# Mutating a minibinder against an RNA 2',3'-cyclic phosphodiesterase

The binder covers a surface of strands and loops on a Bacillaceae RNA 2',3'-cyclic phosphodiesterase, where histidines and aromatic side chains lie alongside arginines and lysines.

Target sequence: MKQHHYFYAVPLPVKVKAQMAEWASEIKMALPFHRWVHPQDVHITLAFLGGTEEDRLKRSIEKIQRAAEGISPFSLETGKLGVFGNPISPRVLWADVGTSSSLSALRENVYSVCQQEGYQLDQRPYNPHITIARKWKGEDRFSTSMLEAYFLSRPLVCQVEEFVLYRTHLDRTPKYEVVEKFILNALN

Starting binder, 89 residues: MSLEEVLEEIERMMRKGSLTEEDRELLRENEEKVVEVILDYLAKKGLNSEETLDLAEEFLEAARKGDAEALDEAFKDFVDYSLGRYDNQ

The two are predicted to dock like this:
């Protein structure tokens, strides 16, 4: 690969990553998916850039630094599960993040900057989530009723105090490298 | 092979709807360019998401193992995604 691939994302706090790893391990014992996200790689995507030229990326970083200055830290909750893709053979298993006006605002700020810089972004509606596994490989048809046994009775609380720019390394596990970090301002 | 030539071959395979052993060999021999074509093709369709990396990873895994059945599956998954069959629920 001659170009690296990049995306902006909310990384999960270390404690939440550990809790999610235990949760995913339980699901993995019962629900066969082909690829499971490494505990260090779990995140909530804000904007996927793909390949990029260095000057464009540098400009996006500078503009996003300014866009982030007005956003205070906030909380998210996760504890339910869903899928994307073919309902009998889903492509993505995800943990929910609920509804958050703060996350939506953060995403819109990041997405708008990237769009202005000329990136060819995903045109579909934003569906924030935490991917935990990919590609159903069970012999039987998948059914969403299989997920209910694994919903957490008490949601995990994820404090969002930062977001990052990730670089992707397809030949490595964990595959995401933090190349920039953006701190959300604390309220005074 | 150039990226343009790889793209042309992938489009031919898409129109045909299945892979021959010659097709599989072409894909394996050009794996880095195939990844670039997959990612660029999907981005131009407005589908530039982490799923494009997953499709590329699935392809690389299948190609490097020499698993013809897995390669056919990876190609089918790419085609289905590109046609919007399983996105966004």
């Amino acid at each position: 690969m001659k170009q690296h691939h990049y995306f902006y994302a909310v990384p999960l706090p270390v404690k939440v990553k550990a809790q999610m790893a235990e949760w995913a391990s339980e699901i993995k014992m019962a629900l066969p998916f082909h690829r499971w996200v490494h505990p260090q790689d779990v995140h909530i995507t804000l904007a996927f850039l793909g390949g990029t030229e260095e000057d464009r990326l540098k400009r996006s970083i500078e503009k996003i630094q300014r866009a982030a200055e007005g956003i205070s830290p906030f909380s998210l909750e996760t504890g339910k599960l869903g899928v994307f893709g073919n309902p009998i053979s889903p492509r993505v298993l995800w943990a929910d993040v609920g509804t958050s006006s703060s996350l939506s605002a953060l995403r819109e700020n990041v997405y708008s900057v990237c769009q202005q810089e000329g990136y060819q972004l995903d045109q579909r509606p934003y569906n924030p989530h935490i991917t935990i596994a990919r590609k159903w490989k069970g012999e039987d048809r998948f059914s969403t009723s299989m997920l209910e046994a694994y919903f957490l009775s008490r949601p995990l609380v994820c404090q969002v105090e930062e977001f990052v720019l990730y670089r992707t390394h397809l030949d490595r596990t964990p595959k995401y490298e933090v190349v920039e970090k953006f701190i959300l301002n604390a309220l005074n | 092979m150039s990226l343009e030539e790889v793209l042309e071959e992938i489009e031919r395979m898409m129109r045909k709807g299945s892979l021959t052993e010659e097709d599989r060999e072409l894909l394996r021999e050009n794996e880095e360019k195939v990844v670039e074509v997959i990612l660029d093709y999907l981005a131009k369709k407005g589908l530039n998401s982490e799923e494009t990396l997953d499709l590329a990873e699935e392809f690389l895994e299948a190609a490097r193992k020499g698993d013809a059945e897995a390669l056919d599956e990876a190609f089918k998954d790419f085609v289905d995604y590109s046609l919007g069959r399983y996105d966004n629920q």

All structures and binding effects here are computed, not measured. Each step is compared with the parent sequence, the best design so far, and its mutations are discarded unless stated otherwise.

## Step 1: L53F/E61I

For L53F/E61I, predicted binding to the target is lower. In binder helix 3, Phe53 keeps leucine's contacts with target His5, Phe48, Thr168 and Leu170. Ile61 gives up a hydrogen bond to target His34 and a salt bridge to Arg35, although binder Glu58 switches to these partners. Either mutation could be responsible.

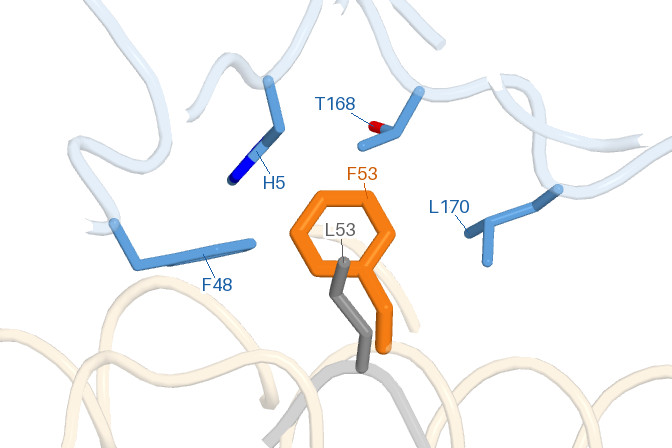
L53F beside target His5, Phe48, Thr168 and Leu170, with the old side chain gray, the new one orange and target residues blue. Only one of the repeated predictions is pictured each time, with dashes for its possible hydrogen bonds; the discussion ignores those that don't recur across predictions.

## Step 2: N48F

The N48F mutant is predicted to be strongly affinity-reducing. Binder loop residue Asn48 hydrogen-bonds to the backbone of target Leu49, Gln120 and Asp122. Phenylalanine lies against target His5, Phe48 and Gly50 but makes none of these bonds. Neighbouring contacts with target Gln123 and Arg124 also disappear, suggesting that the ring displaces the loop.

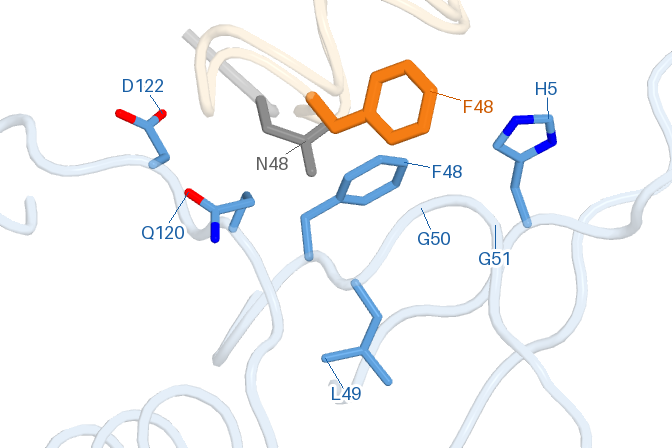
N48F near target Phe48, Leu49, Gln120 and Asp122.

## Step 3: E50K/L53I

E50K/L53I is expected to weaken binding. In binder helix 3, Glu50 hydrogen-bonds to target His43 and Thr45. Lysine keeps only the first bond and brings a positive charge near target Arg134, while binder Ile53 loses contact with target Leu170. Both repulsion and reduced packing may contribute.

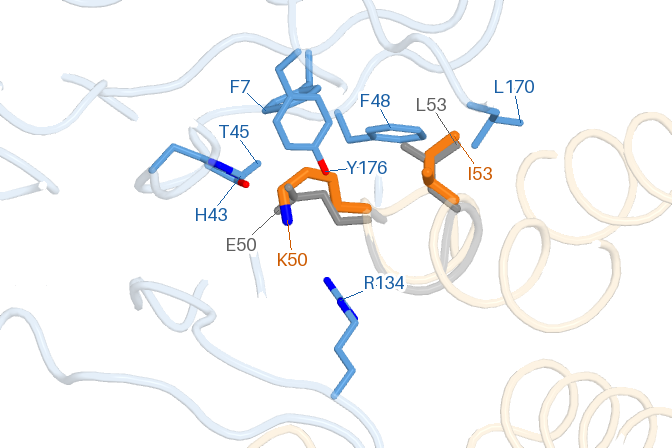
E50K/L53I near target His43, Thr45, Arg134 and Leu170.

## Step 4: E50Y

Variant E50Y has decreased computed affinity relative to the parent sequence. Tyrosine rests against target His43, Thr131 and Arg134, which apparently does not make up for losing glutamate's hydrogen bonds.

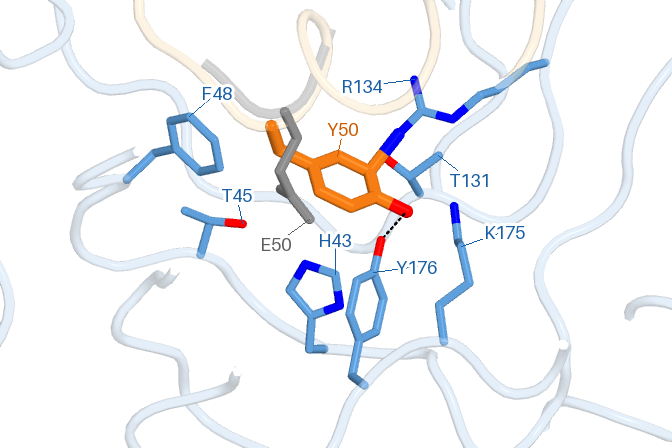
E50Y among target His43, Thr45, Thr131 and Arg134.

## Step 5: E51L/E61S

For E51L/E61S, modelled binding is steady. In binder helix 3, Leu51 still touches target Arg91 but cannot form glutamate's salt bridges to Arg91 and Arg134. Binder Ser61 makes no lasting contact. Both glutamates therefore appear dispensable here.

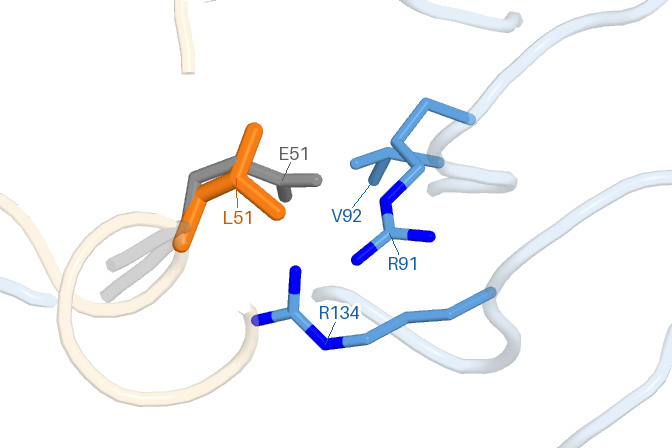
E51L beside target Arg91, Val92 and Arg134.

## Step 6: D77E/Y86F

The prediction classes D77E/Y86F as affinity-reducing. In binder helix 4, Glu77 retains the salt bridges to target Arg91 and Lys135 but loses aspartate's packing against Arg91. Binder loop residue 86 moves from target Gly85 and Asn86 to Arg91. The effects of these conservative mutations cannot be separated.

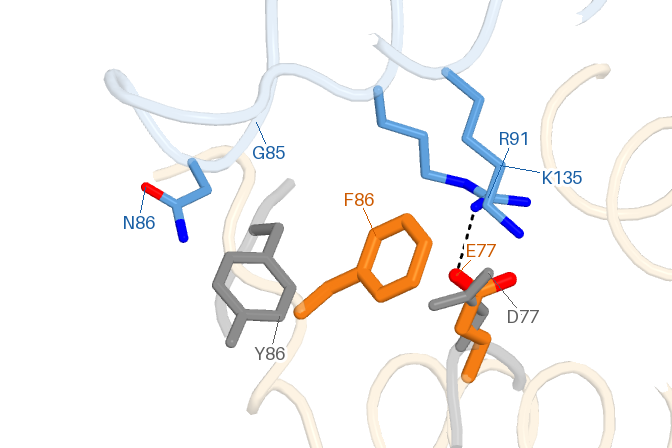
D77E/Y86F near target Gly85, Asn86, Arg91 and Lys135.

## Step 7: A43K

A43K is predicted to improve binding. In binder helix 2, alanine hardly reaches target Gln120, whereas the longer lysine lies against it. Binder Glu50 and Gln89 also gain contacts with target Phe7 and Pro125, respectively. The added packing plausibly explains the gain, and A43K enters the parent sequence.

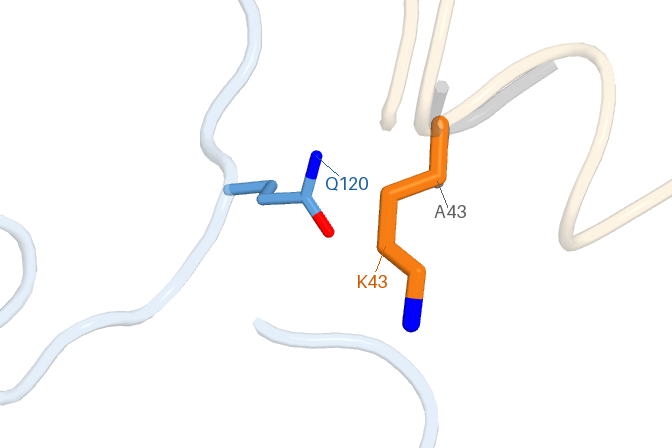
A43K beside target Gln120.

## Step 8: K43Q

With K43Q, computed affinity falls below that of the new parent sequence. Glutamine trades the contact with target Gln120 for a hydrogen bond to the Leu49 backbone. The adjoining binder loop loses its backbone bonds to target Asp122 and Gln123, a possible cost.

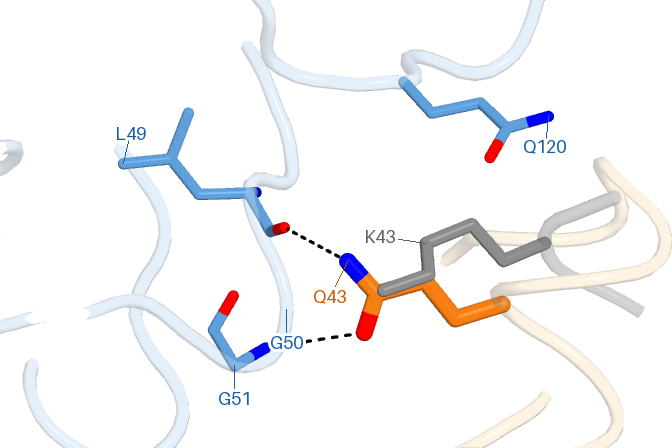
K43Q near target Leu49 and Gln120.

## Step 9: N48R/E61I

For N48R/E61I, predicted binding is about unchanged. Binder Arg48 replaces asparagine's network with a hydrogen bond to target Gln120 and packing against Gln120 and Leu121. Ile61 loses the salt bridge to target Arg35, while binder Leu60 gains contacts with target Leu170 and Asp171. Unlike phenylalanine, arginine preserves a polar link, which may explain its tolerance.

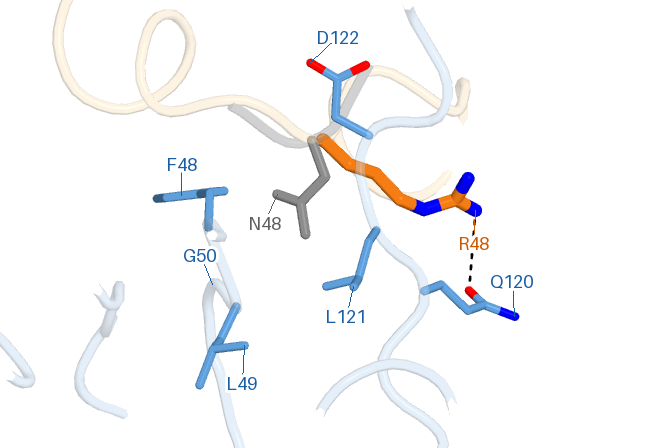
N48R near target Gln120, Leu121 and Asp122.

## Step 10: K43Q/E50F

The K43Q/E50F mutant is modelled as affinity-neutral. Binder Phe50 forfeits the hydrogen bonds to target His43 and Thr45 but sits among the rings of Phe7, His43, Phe48 and Tyr176. Gln43 bonds to the backbone of target Gly51. Because K43Q alone is unfavorable, aromatic packing may be compensating.

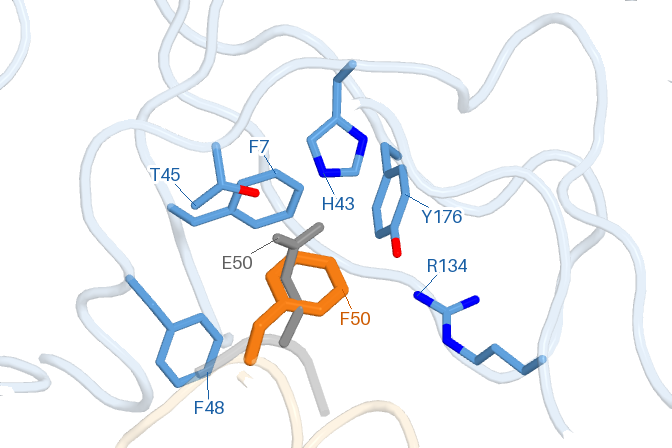
E50F among target Phe7, His43, Phe48 and Tyr176.

## Step 11: E50R/Y81Q

E50R/Y81Q weakens predicted binding. Binder Arg50 keeps hydrogen bonds to target His43 and Thr45 but reverses the charge near a basic patch. In binder helix 4, Gln81 loses tyrosine's hydrogen bond and packing with target Arg124. Either change could account for the decline.

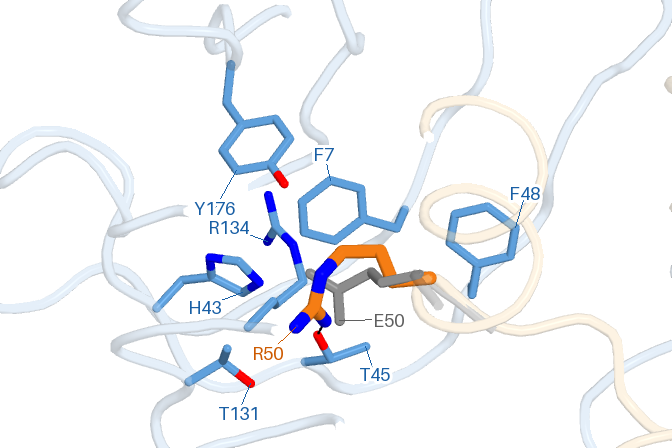
E50R near target His43, Thr45, Arg134 and Tyr176.

## Step 12: E51D

Variant E51D roughly matches the parent sequence in computed affinity. The shorter acid keeps the salt bridge to target Arg134 and exchanges Arg91 for Arg124, suggesting that these arginines offer alternative partners.

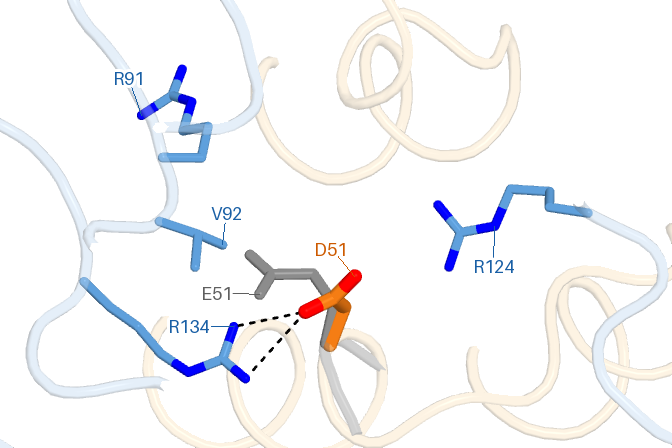
E51D among target Arg91, Arg124 and Arg134.

## Step 13: T52S/D54A

For T52S/D54A, predicted binding is higher. In binder helix 3, Ser52 loses threonine's marginal contact with target Phe48. Ala54 stays against target Arg134 but gives up salt bridges to Arg35 and Arg91. Nearby, binder Leu53 gains target Met1 and binder Glu57 gains target Leu170, while other contacts lapse. The contacts do not clearly explain the gain, and both mutations carry forward together.

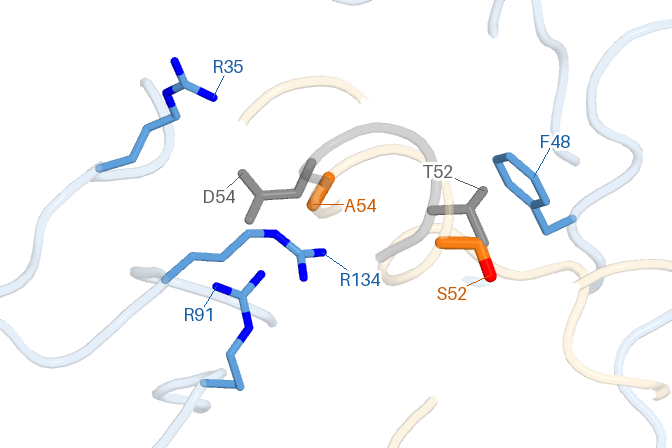
T52S/D54A near target Arg35, Phe48, Arg91 and Arg134.

## Step 14: G46D/L53E

G46D/L53E is computed to be affinity-reducing. In the binder loop, Asp46 loses glycine's backbone bond to target Gln123. Binder Glu53 hydrogen-bonds to target Thr168 but leaves Met1, His5 and Leu170. A less flexible loop and a charge in a largely nonpolar patch are both plausible causes.

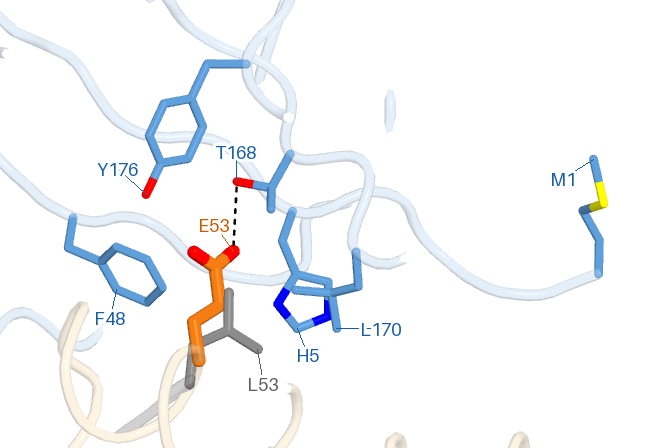
L53E near target His5, Phe48, Thr168 and Leu170.

## Step 15: M14A

M14A has essentially no effect on predicted binding. Neither side chain at this position in binder helix 1 makes persistent contact with the target, although some contacts shift elsewhere.

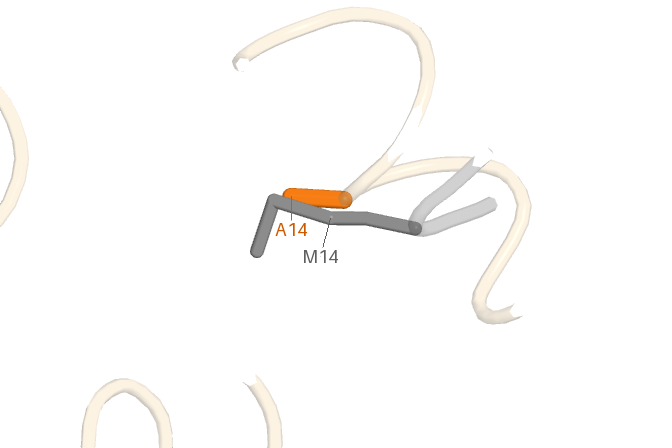
M14A, with no target residue close enough to draw.

## Step 16: E73N

Variant E73N stays level with the parent sequence in modelled affinity. In binder helix 4, asparagine loses the salt bridges to target Lys135 and Lys137 and only grazes Lys135. Those charge pairs apparently contribute little.

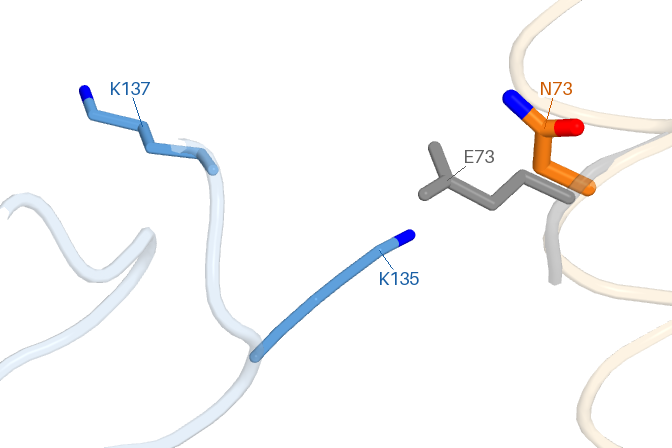
E73N beside target Lys135 and Lys137.

## Step 17: S49M/E51Y

For S49M/E51Y, expected binding is lower. Binder Met49, in the loop, settles against target Phe48, and Tyr51 replaces salt bridges with packing against target Arg91, Val92 and Arg134. The loop loses contacts with target Gln123 and Arg124, so the combined bulk may disturb its fit.

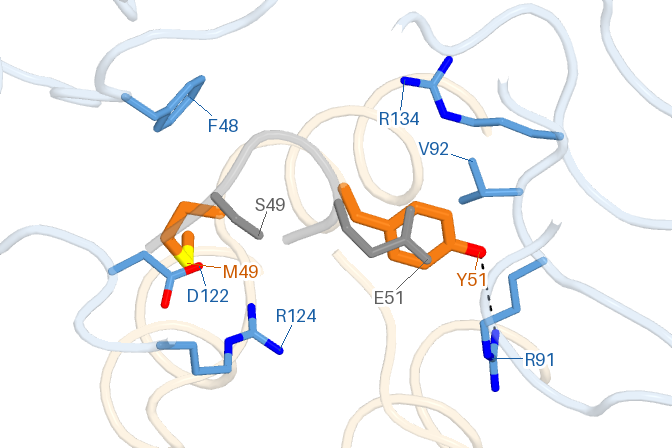
S49M/E51Y near target Phe48, Arg91, Val92 and Arg134.

## Step 18: E51A/E58Q

The E51A/E58Q mutant is predicted to be affinity-neutral. These helix 3 mutations remove salt bridges to target Arg91, Arg134 and Lys135, though binder Gln58 touches Lys135. New contacts from binder Asn88 to target Arg91 and Arg124 may offset the loss.

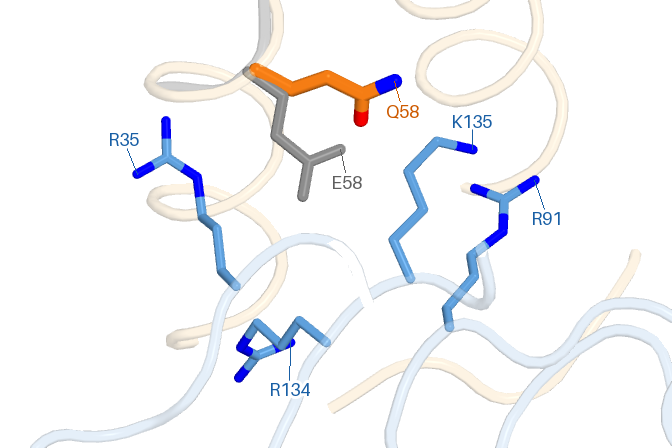
E58Q near target Arg91 and Lys135.

## The final design: A43K/T52S/D54A

The best design comes from step 13. It is predicted to bind far better than the starting binder, and its interface is modelled with confidence.

Final sequence: MSLEEVLEEIERMMRKGSLTEEDRELLRENEEKVVEVILDYLKKKGLNSEESLALAEEFLEAARKGDAEALDEAFKDFVDYSLGRYDNQ

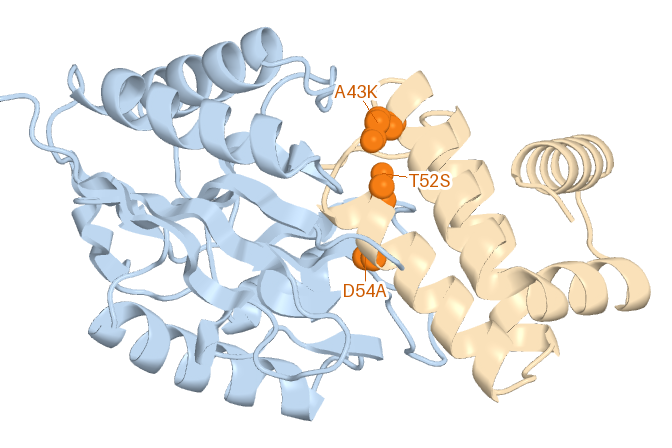
The final complex, with the target pale blue, the binder pale orange and the A43K/T52S/D54A side chains as orange spheres.

The predictions favor a binder whose loop follows target residues 120 to 124, with Gly46 and Asn48 supplying hydrogen bonds and Lys43 resting on target Gln120. In helix 3, they favor Glu50 against target His43 and Thr45, Leu53 against target His5, Phe48 and Leu170, and the small pair Ser52 and Ala54. Binder Asp77, Tyr81 and Tyr86 also seem worth keeping, though the evidence for them and for Leu53 comes only from paired mutations.

The clearest thing to avoid is phenylalanine at binder position 48, followed by tyrosine at 50 or glutamine alone at 43. Pairs that put a positive charge at 50 or bulk at 49 and 51 also lower predicted binding, whereas Arg48 and Phe50 are each tolerated in one pairing. Despite the target's many basic residues, binder glutamates 51, 58, 61 and 73 can be replaced in some variants at little predicted cost, so the predictions appear to favor close fit over additional salt bridges.